Designing an antibody Fv against a DUF1877 family protein

The target is a DUF1877 family protein from Streptosporangiales: MGVLVDYFLIDSDQAAERILASGPAGARLPYLDCKGWLDDPDDLAAELSGRDPSEFGRCLPVADDEESSGVDRVPDEVVAALAAVDDSRLREYADDELLADYERERVTGLRDLAREAVSLGQGMYRWTCV

The starting Fv, with heavy and light chains each numbered sequentially: VH: QVQLVESGPEMRKPGESLKISCKTSGYDFTKHDLAWVRQLPGKGLQWMGIIYPRFSDSRYHPSVQGHVTMSTDSSLTTAYLQWSSLKASDTGIYYCARVIRYIPGSYAFDSWGQGTLVTVSS VL: DIQLTQSPDSLAVSLGERATINCKSSQSIDFNLASDGSFAWYQHKSGQPPKLLFFWIDIRASGVSDRFSGSGSGTDFTLTIDNLQAEDVALYYCQHGSFSTWNFGQGTKLEIK

Computed backbone of the complex, before any changes:
Amino acid sequence: MGVLVDYFLIDSDQAAERILASGPAGARLPYLDCKGWLDDPDDLAAELSGRDPSEFGRCLPVADDEESSGVDRVPDEVVAALAAVDDSRLREYADDELLADYERERVTGLRDLAREAVSLGQGMYRWTCV
Amino acid sequence: QVQLVESGPEMRKPGESLKISCKTSGYDFTKHDLAWVRQLPGKGLQWMGIIYPRFSDSRYHPSVQGHVTMSTDSSLTTAYLQWSSLKASDTGIYYCARVIRYIPGSYAFDSWGQGTLVTVSS
Amino acid sequence: DIQLTQSPDSLAVSLGERATINCKSSQSIDFNLASDGSFAWYQHKSGQPPKLLFFWIDIRASGVSDRFSGSGSGTDFTLTIDNLQAEDVALYYCQHGSFSTWNFGQGTKLEIK
Repeated sequence: MGVLVDYFLIDSDQAAERILASGPAGARLPYLDCKGWLDDPDDLAAELSGRDPSEFGRCLPVADDEESSGVDRVPDEVVAALAAVDDSRLREYADDELLADYERERVTGLRDLAREAVSLGQGMYRWTCV
Repeated sequence: QVQLVESGPEMRKPGESLKISCKTSGYDFTKHDLAWVRQLPGKGLQWMGIIYPRFSDSRYHPSVQGHVTMSTDSSLTTAYLQWSSLKASDTGIYYCARVIRYIPGSYAFDSWGQGTLVTVSS
Repeated sequence: DIQLTQSPDSLAVSLGERATINCKSSQSIDFNLASDGSFAWYQHKSGQPPKLLFFWIDIRASGVSDRFSGSGSGTDFTLTIDNLQAEDVALYYCQHGSFSTWNFGQGTKLEIK
């Protein structure tokens, strides 16, 4: 019983509707597989950056079929904070939180995808499907 | 037009220090990462590391971790590769290359410097 | 981390014929997954810097002749050069690039028979 959770990049909210039915895989968009990881990225950004959680917005719904799937936009300030985190901080966080290997990979992957978003000038989005 | 111009050939003895440079032009230095790639005698291309100027971060291949240091000066749009103590086995050609992204997770080295020959011998 | 093995190490092909260079990855690469990364091909002629030919398997870089083509999936990738010309004599490298590593194959030397 896992919820599909895929993080991916697109240029704007307008493209999200085409992603909704089949996720980024169906749209042939590269994605980060975060199955079962429903934690909000704003909390992670606050923890990794050491900044006040109130500085970070929650993911914003941009498409929803009202039944099984939705697409959220990760706020740009969350993306920027994740992108700024270096490998040393990621290692420290993972050690302190006693993360399993797959959890370390997801956190690192999300940081790396955030760097891609900044580099490409794209937005980061999250697709969820029950 | 994108250009990467590397510093000239170097001759050194084992134990000496060396810093070589890669001057870039024709693109926004902070929007693209930069790779160092070497070719040792009789060997193929080997990545040494990636510098992330925008994020003030870098990543090294394990075989050179602790042996070389990569750095940048964004005001001069220049990347550097340096050794504090050269070994004879460092003899080879050293390339810098611009890292380009076409889609997330898709990396290519699309523009290369001309290469710097480094010779380390007694 | 993904290791790449090219075959053959060298080959000689007559002018006007087809050259085929293979690259095998140590693990399957799913191009739908950003974390699995992507694949590229380079040409390295003596006395010149390497030149990008293809990225993401089969997307042609600017200025690369139609005679070159890239293909493959899973663990098996191929560079094909049709109507071989003298100017195609070079070393050819495949590369796997990801968020964390950028390993090259060992190279394939292409010569005129």

All structures and outcomes here are computed predictions, and none has been checked by experiment.

1. The first mutant combines heavy R59H in CDR-H2 with light S35N in CDR-L1. It is predicted to bind far worse than the starting design, which remains the template, our best design so far. Heavy Arg59 forms a salt bridge with target Asp87, despite lying near the like-charged Arg111, while light Ser35 only grazes target Tyr31 and Leu32. Histidine, shorter and mostly neutral, would probably lose that bridge. However, the mutant has no reliable modelled pose, and neither change can be blamed individually.

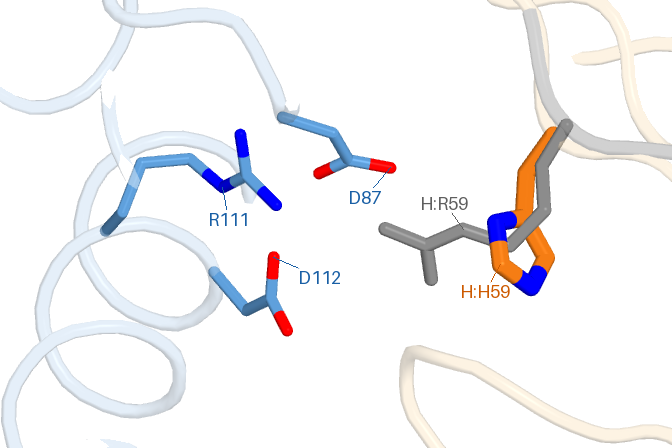
Heavy R59H near target Asp87, Arg111 and Asp112, with the old side chain in gray, the new one in orange and target residues in blue. Here and below, any dashes link polar atoms that lie close in one sampled model; the text counts only contacts that most of the models share.

2. Light N32F, in CDR-L1, leaves predicted binding about the same and is not kept. Asparagine and phenylalanine both make a backbone-to-backbone hydrogen bond with target Tyr31, a bond that needs no particular side chain. The ring adds packing against target Arg28. Nearby, heavy Pro104 gains contact with target Pro30 as light Ala34 loses it, so gains and losses may cancel.

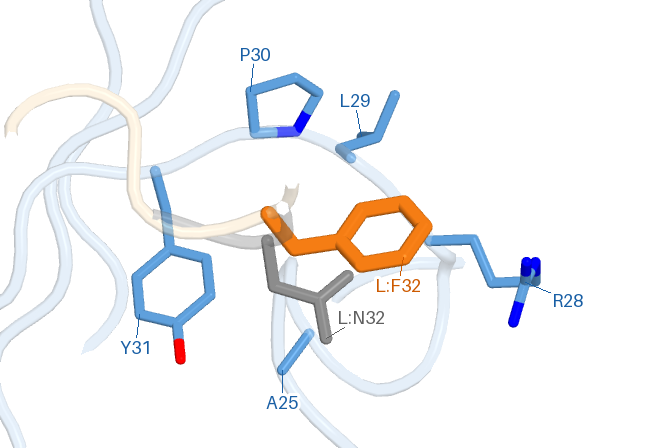
Light N32F beside target Arg28, Leu29, Pro30 and Tyr31.

3. Next comes heavy D57Q in CDR-H2. It is expected to give a weaker binder, so aspartate stays. Asp57 lies against target Arg115 and forms a salt bridge with it, although the negative Asp87 of the target is also close. Glutamine would remove both attraction and repulsion. The mutant cannot be placed with confidence, but the result suggests that the attraction matters more.

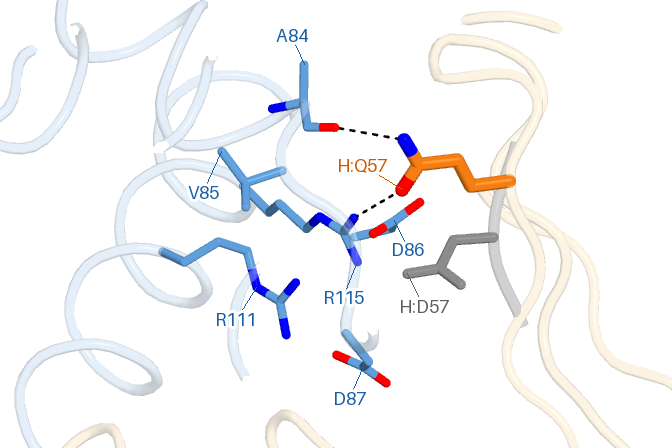
Heavy D57Q with target Asp86, Asp87, Arg111 and Arg115.

4. Heavy F55Q, also in CDR-H2, is predicted to be severely damaging and is discarded. Phe55 rests on a helical patch of the target formed by Ala83, Arg115 and Val118. No dependable pose emerges for the glutamine mutant. A flexible, polar amide is probably a poor substitute for a flat ring that can cover alanine, valine and the hydrocarbon stem of arginine.

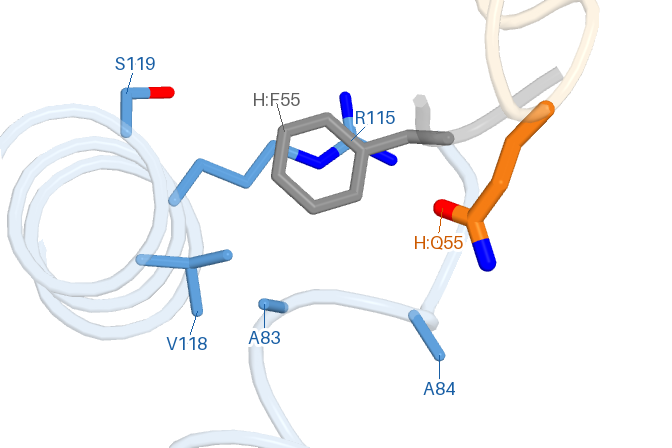
Heavy F55Q laid onto the template's pose, near target Ala83, Arg115 and Val118.

5. With light D36S in CDR-L1, the mutant is far inferior by the score, and the template stands. Asp36 has no consistent contact with the target, and the mutant's binding pose is uncertain, so contacts do not explain the loss. The aspartate might help to shape its loop, but that is conjecture.

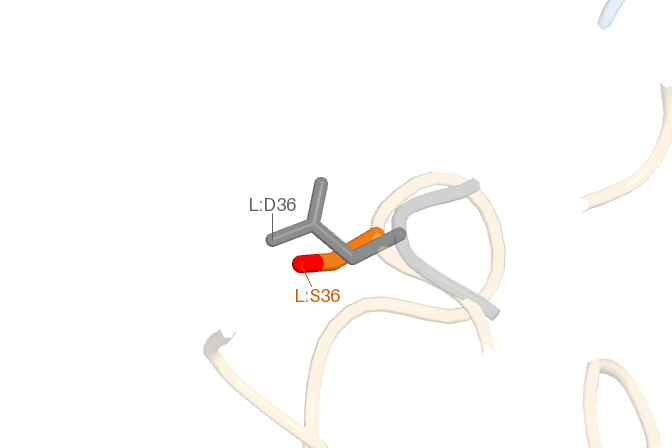
Light D36S, with no target residue close enough to be drawn.

6. Light A34V, in the same loop, is predicted to bind better and becomes the template. Ala34 sits against target Pro30 and Tyr31 and shares a backbone hydrogen bond with Tyr31. Valine keeps all of this and also reaches target Leu32 and Leu113. Its branched side chain seems to fill nonpolar space that alanine leaves open. The gain comes even though heavy Arg54 loses its hydrogen bond to the backbone of target Val118, and heavy Ile103 its contact with Pro30.

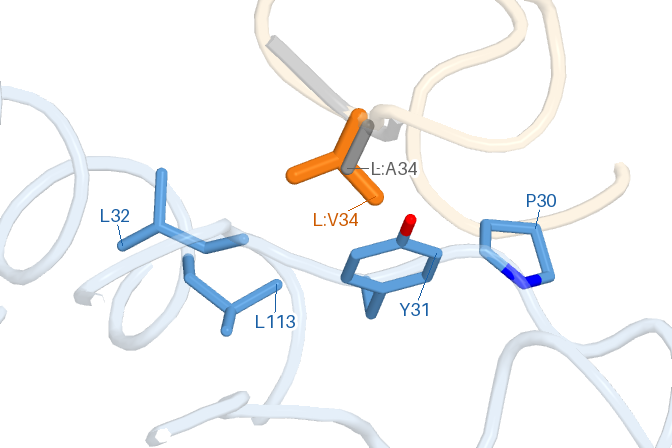
Light A34V among target Pro30, Tyr31, Leu32 and Leu113.

7. At the neighbouring position, light L33T yields a binder expected to be weaker, and leucine is retained. Both Leu33 and Thr33 lean on target Tyr31, so the contact partner alone does not explain the difference. Threonine is shorter and partly polar, and may offer the tyrosine less hydrophobic surface.

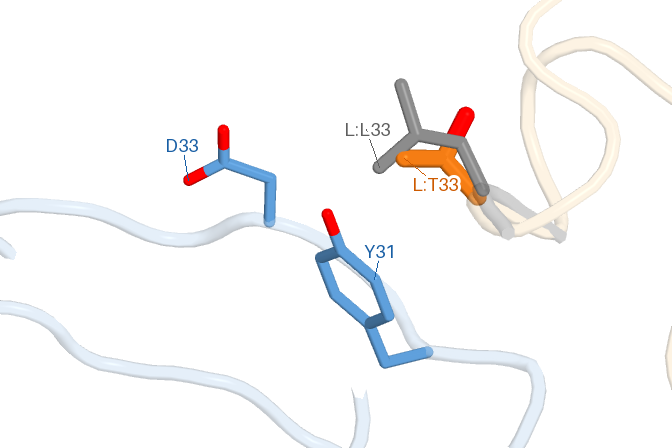
Light L33T next to target Tyr31 and Asp33.

8. Heavy F55N is predicted to bind much worse than the template and is dropped. Again the ring that covers target Ala83, Arg115 and Val118 gives way to an amide, and again the complex cannot be modelled confidently. Since asparagine and glutamine differ in length but fare alike, the likely cause is what they share: polarity and the lack of a broad hydrophobic face.

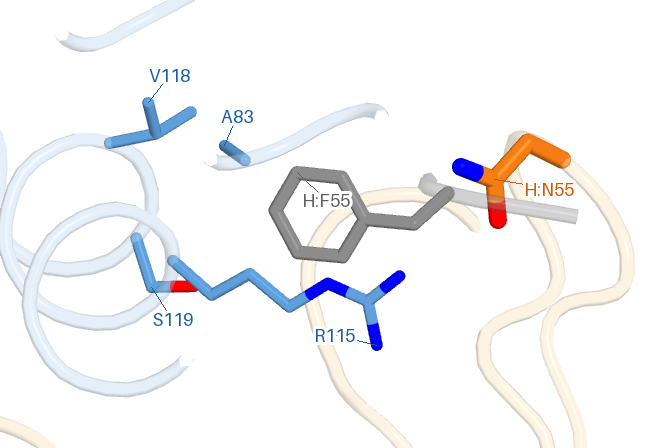
Heavy F55N superimposed on the template's pose, near target Ala83, Arg115 and Val118.

9. This mutant pairs heavy Y52W in CDR-H2 with heavy R101L in CDR-H3. It is far superior by the score, and both changes enter the template. At position 52, tryptophan only brushes target Arg115, as tyrosine does. At position 101, arginine contacts target Glu116 and forms a salt bridge with it; leucine gives up the bridge but packs against both Glu116 and Leu120. Burying nonpolar surface on this target helix may be worth more than the charge pair. Because the changes arrive together, though, neither can be given the credit.

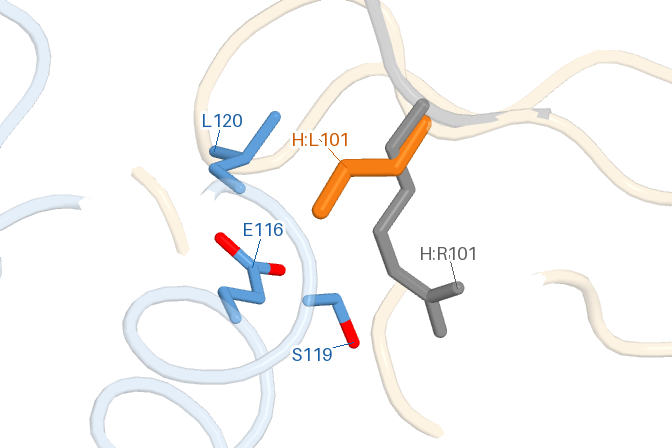
Heavy R101L facing target Glu116, Ser119 and Leu120.

10. Heavy L101F is predicted to weaken binding, so the template keeps leucine. Phenylalanine preserves the contacts with target Glu116 and Leu120 and adds Ser119. Touching more of the target is therefore no guarantee of improvement. The larger, rigid ring may fit the helix surface less comfortably, although the contacts show no clear cause.

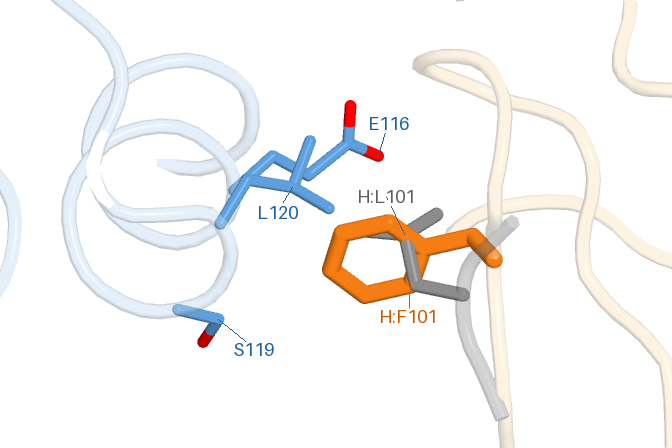
Heavy L101F against target Glu116, Ser119 and Leu120.

11. Light L33N is inferior by the score and is set aside. Where leucine packs against target Tyr31, asparagine makes only glancing contact with Tyr31 and Asp33, and light Val34 loses touch with target Leu113. Heavy Asp57 gains a salt bridge with target Arg111 and packing on Arg115, apparently without making up the loss. Taken with the threonine mutant, this suggests that light position 33 prefers a sizeable nonpolar side chain.

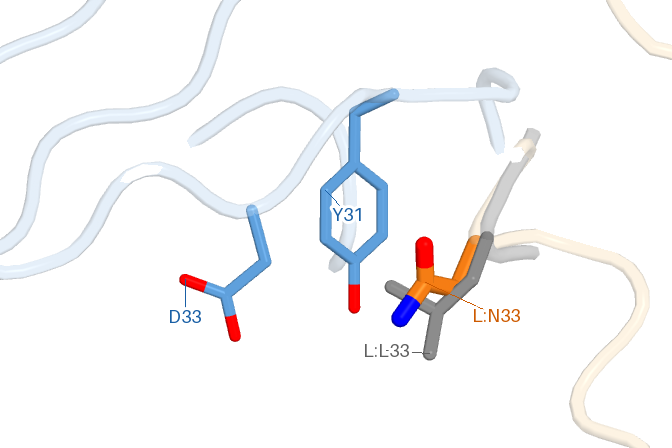
Light L33N next to target Tyr31 and Asp33.

12. The change heavy L101G is predicted to be highly damaging and is not adopted. Glycine has no side chain to lay against target Glu116 and scarcely reaches Leu120. Heavy Tyr107 also stops packing on Glu116, while light Trp56 picks up a contact with target Pro30. Lost packing, perhaps with a looser CDR-H3, is the likely explanation. With phenylalanine also trailing leucine, the site appears to suit a medium-sized hydrophobic residue.

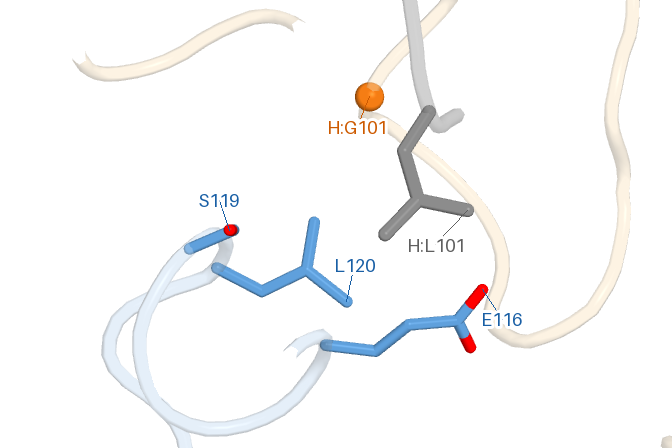
Heavy L101G opposite target Glu116, Ser119 and Leu120.

13. Light N32F returns, now on a template carrying light Val34 and heavy Trp52 and Leu101. This time it is predicted to be advantageous and is carried forward. Asn32 packs against target Tyr31, whereas phenylalanine spreads across Arg28, Leu29 and Pro30; both make the backbone hydrogen bond with Tyr31. Heavy Arg54 also regains its hydrogen bond to the backbone of target Val118. In mutant 2 the ring packs only on Arg28, so the intervening changes may have positioned it better. A change that is neutral in one background can help in another.

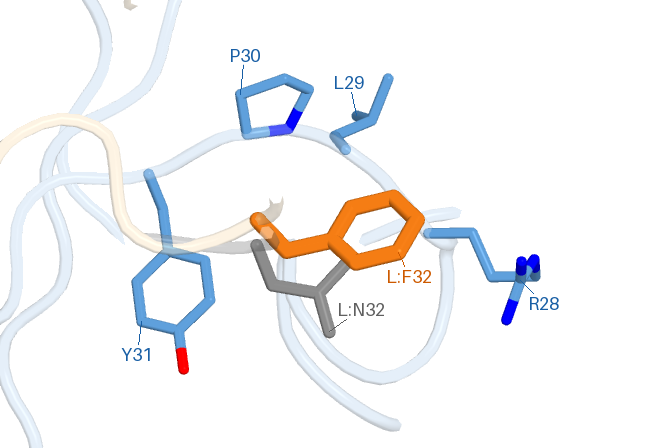
Light N32F along target Arg28, Leu29, Pro30 and Tyr31.

14. Light F99Y, in CDR-L3, is predicted to be tolerated without clear benefit, and the template is unchanged. Phe99 lies against target Asp112 and Glu116. Tyrosine keeps Asp112 but trades Glu116 for packing and a hydrogen bond with Arg115, while heavy Arg54 loses its bond to the Val118 backbone. The new hydroxyl thus seems to exchange interactions with little net gain.

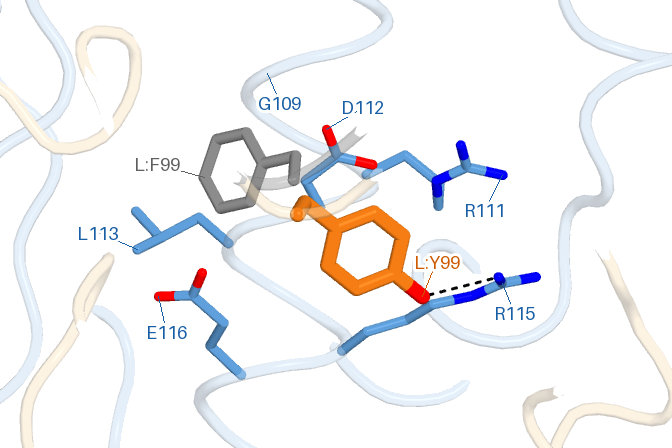
Light F99Y near target Asp112, Arg115 and Glu116.

The best design overall is mutant 13, which carries heavy Y52W and R101L with light N32F and A34V. It has a confidently modelled interface and is predicted to bind far better than the start.

Its sequence is: VH: QVQLVESGPEMRKPGESLKISCKTSGYDFTKHDLAWVRQLPGKGLQWMGIIWPRFSDSRYHPSVQGHVTMSTDSSLTTAYLQWSSLKASDTGIYYCARVILYIPGSYAFDSWGQGTLVTVSS VL: DIQLTQSPDSLAVSLGERATINCKSSQSIDFFLVSDGSFAWYQHKSGQPPKLLFFWIDIRASGVSDRFSGSGSGTDFTLTIDNLQAEDVALYYCQHGSFSTWNFGQGTKLEIK

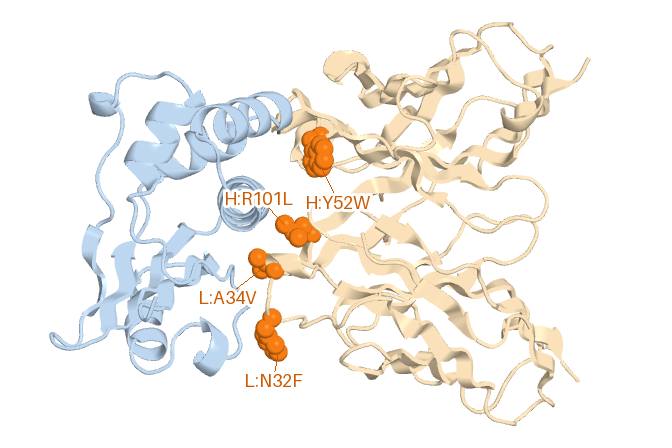
The final complex, with the target in pale blue, the binder in pale orange and side chains that differ from the start as orange spheres.

On the target's helical face, the predictions favor hydrophobic packing bordered by charge pairs. Heavy position 55 suits a phenylalanine ring over Ala83, Arg115 and Val118. Heavy position 101 suits leucine against Glu116 and Leu120, in a background containing heavy Trp52. Heavy Asp57 is best kept for its salt bridge with Arg115, and probably heavy Arg59 for its bridge with Asp87. Light position 99 accepts phenylalanine or tyrosine beside Asp112. Heavy Arg54, Pro104, Gly105 and Tyr107 also support the modelled interface, but their preferences are untested.

Along the target loop from Arg28 to Leu32, the predictions favor nonpolar CDR-L1 side chains around backbone hydrogen bonds to Tyr31: phenylalanine at light 32 once the other retained changes are present, leucine at light 33 and valine at light 34. They disfavor amides at heavy 55, glutamine at heavy 57, glycine or phenylalanine at heavy 101, and small polar residues at light 33. They also argue against combining heavy R59H with light S35N, and against serine in place of light Asp36, even though that aspartate has no steady hold on the target.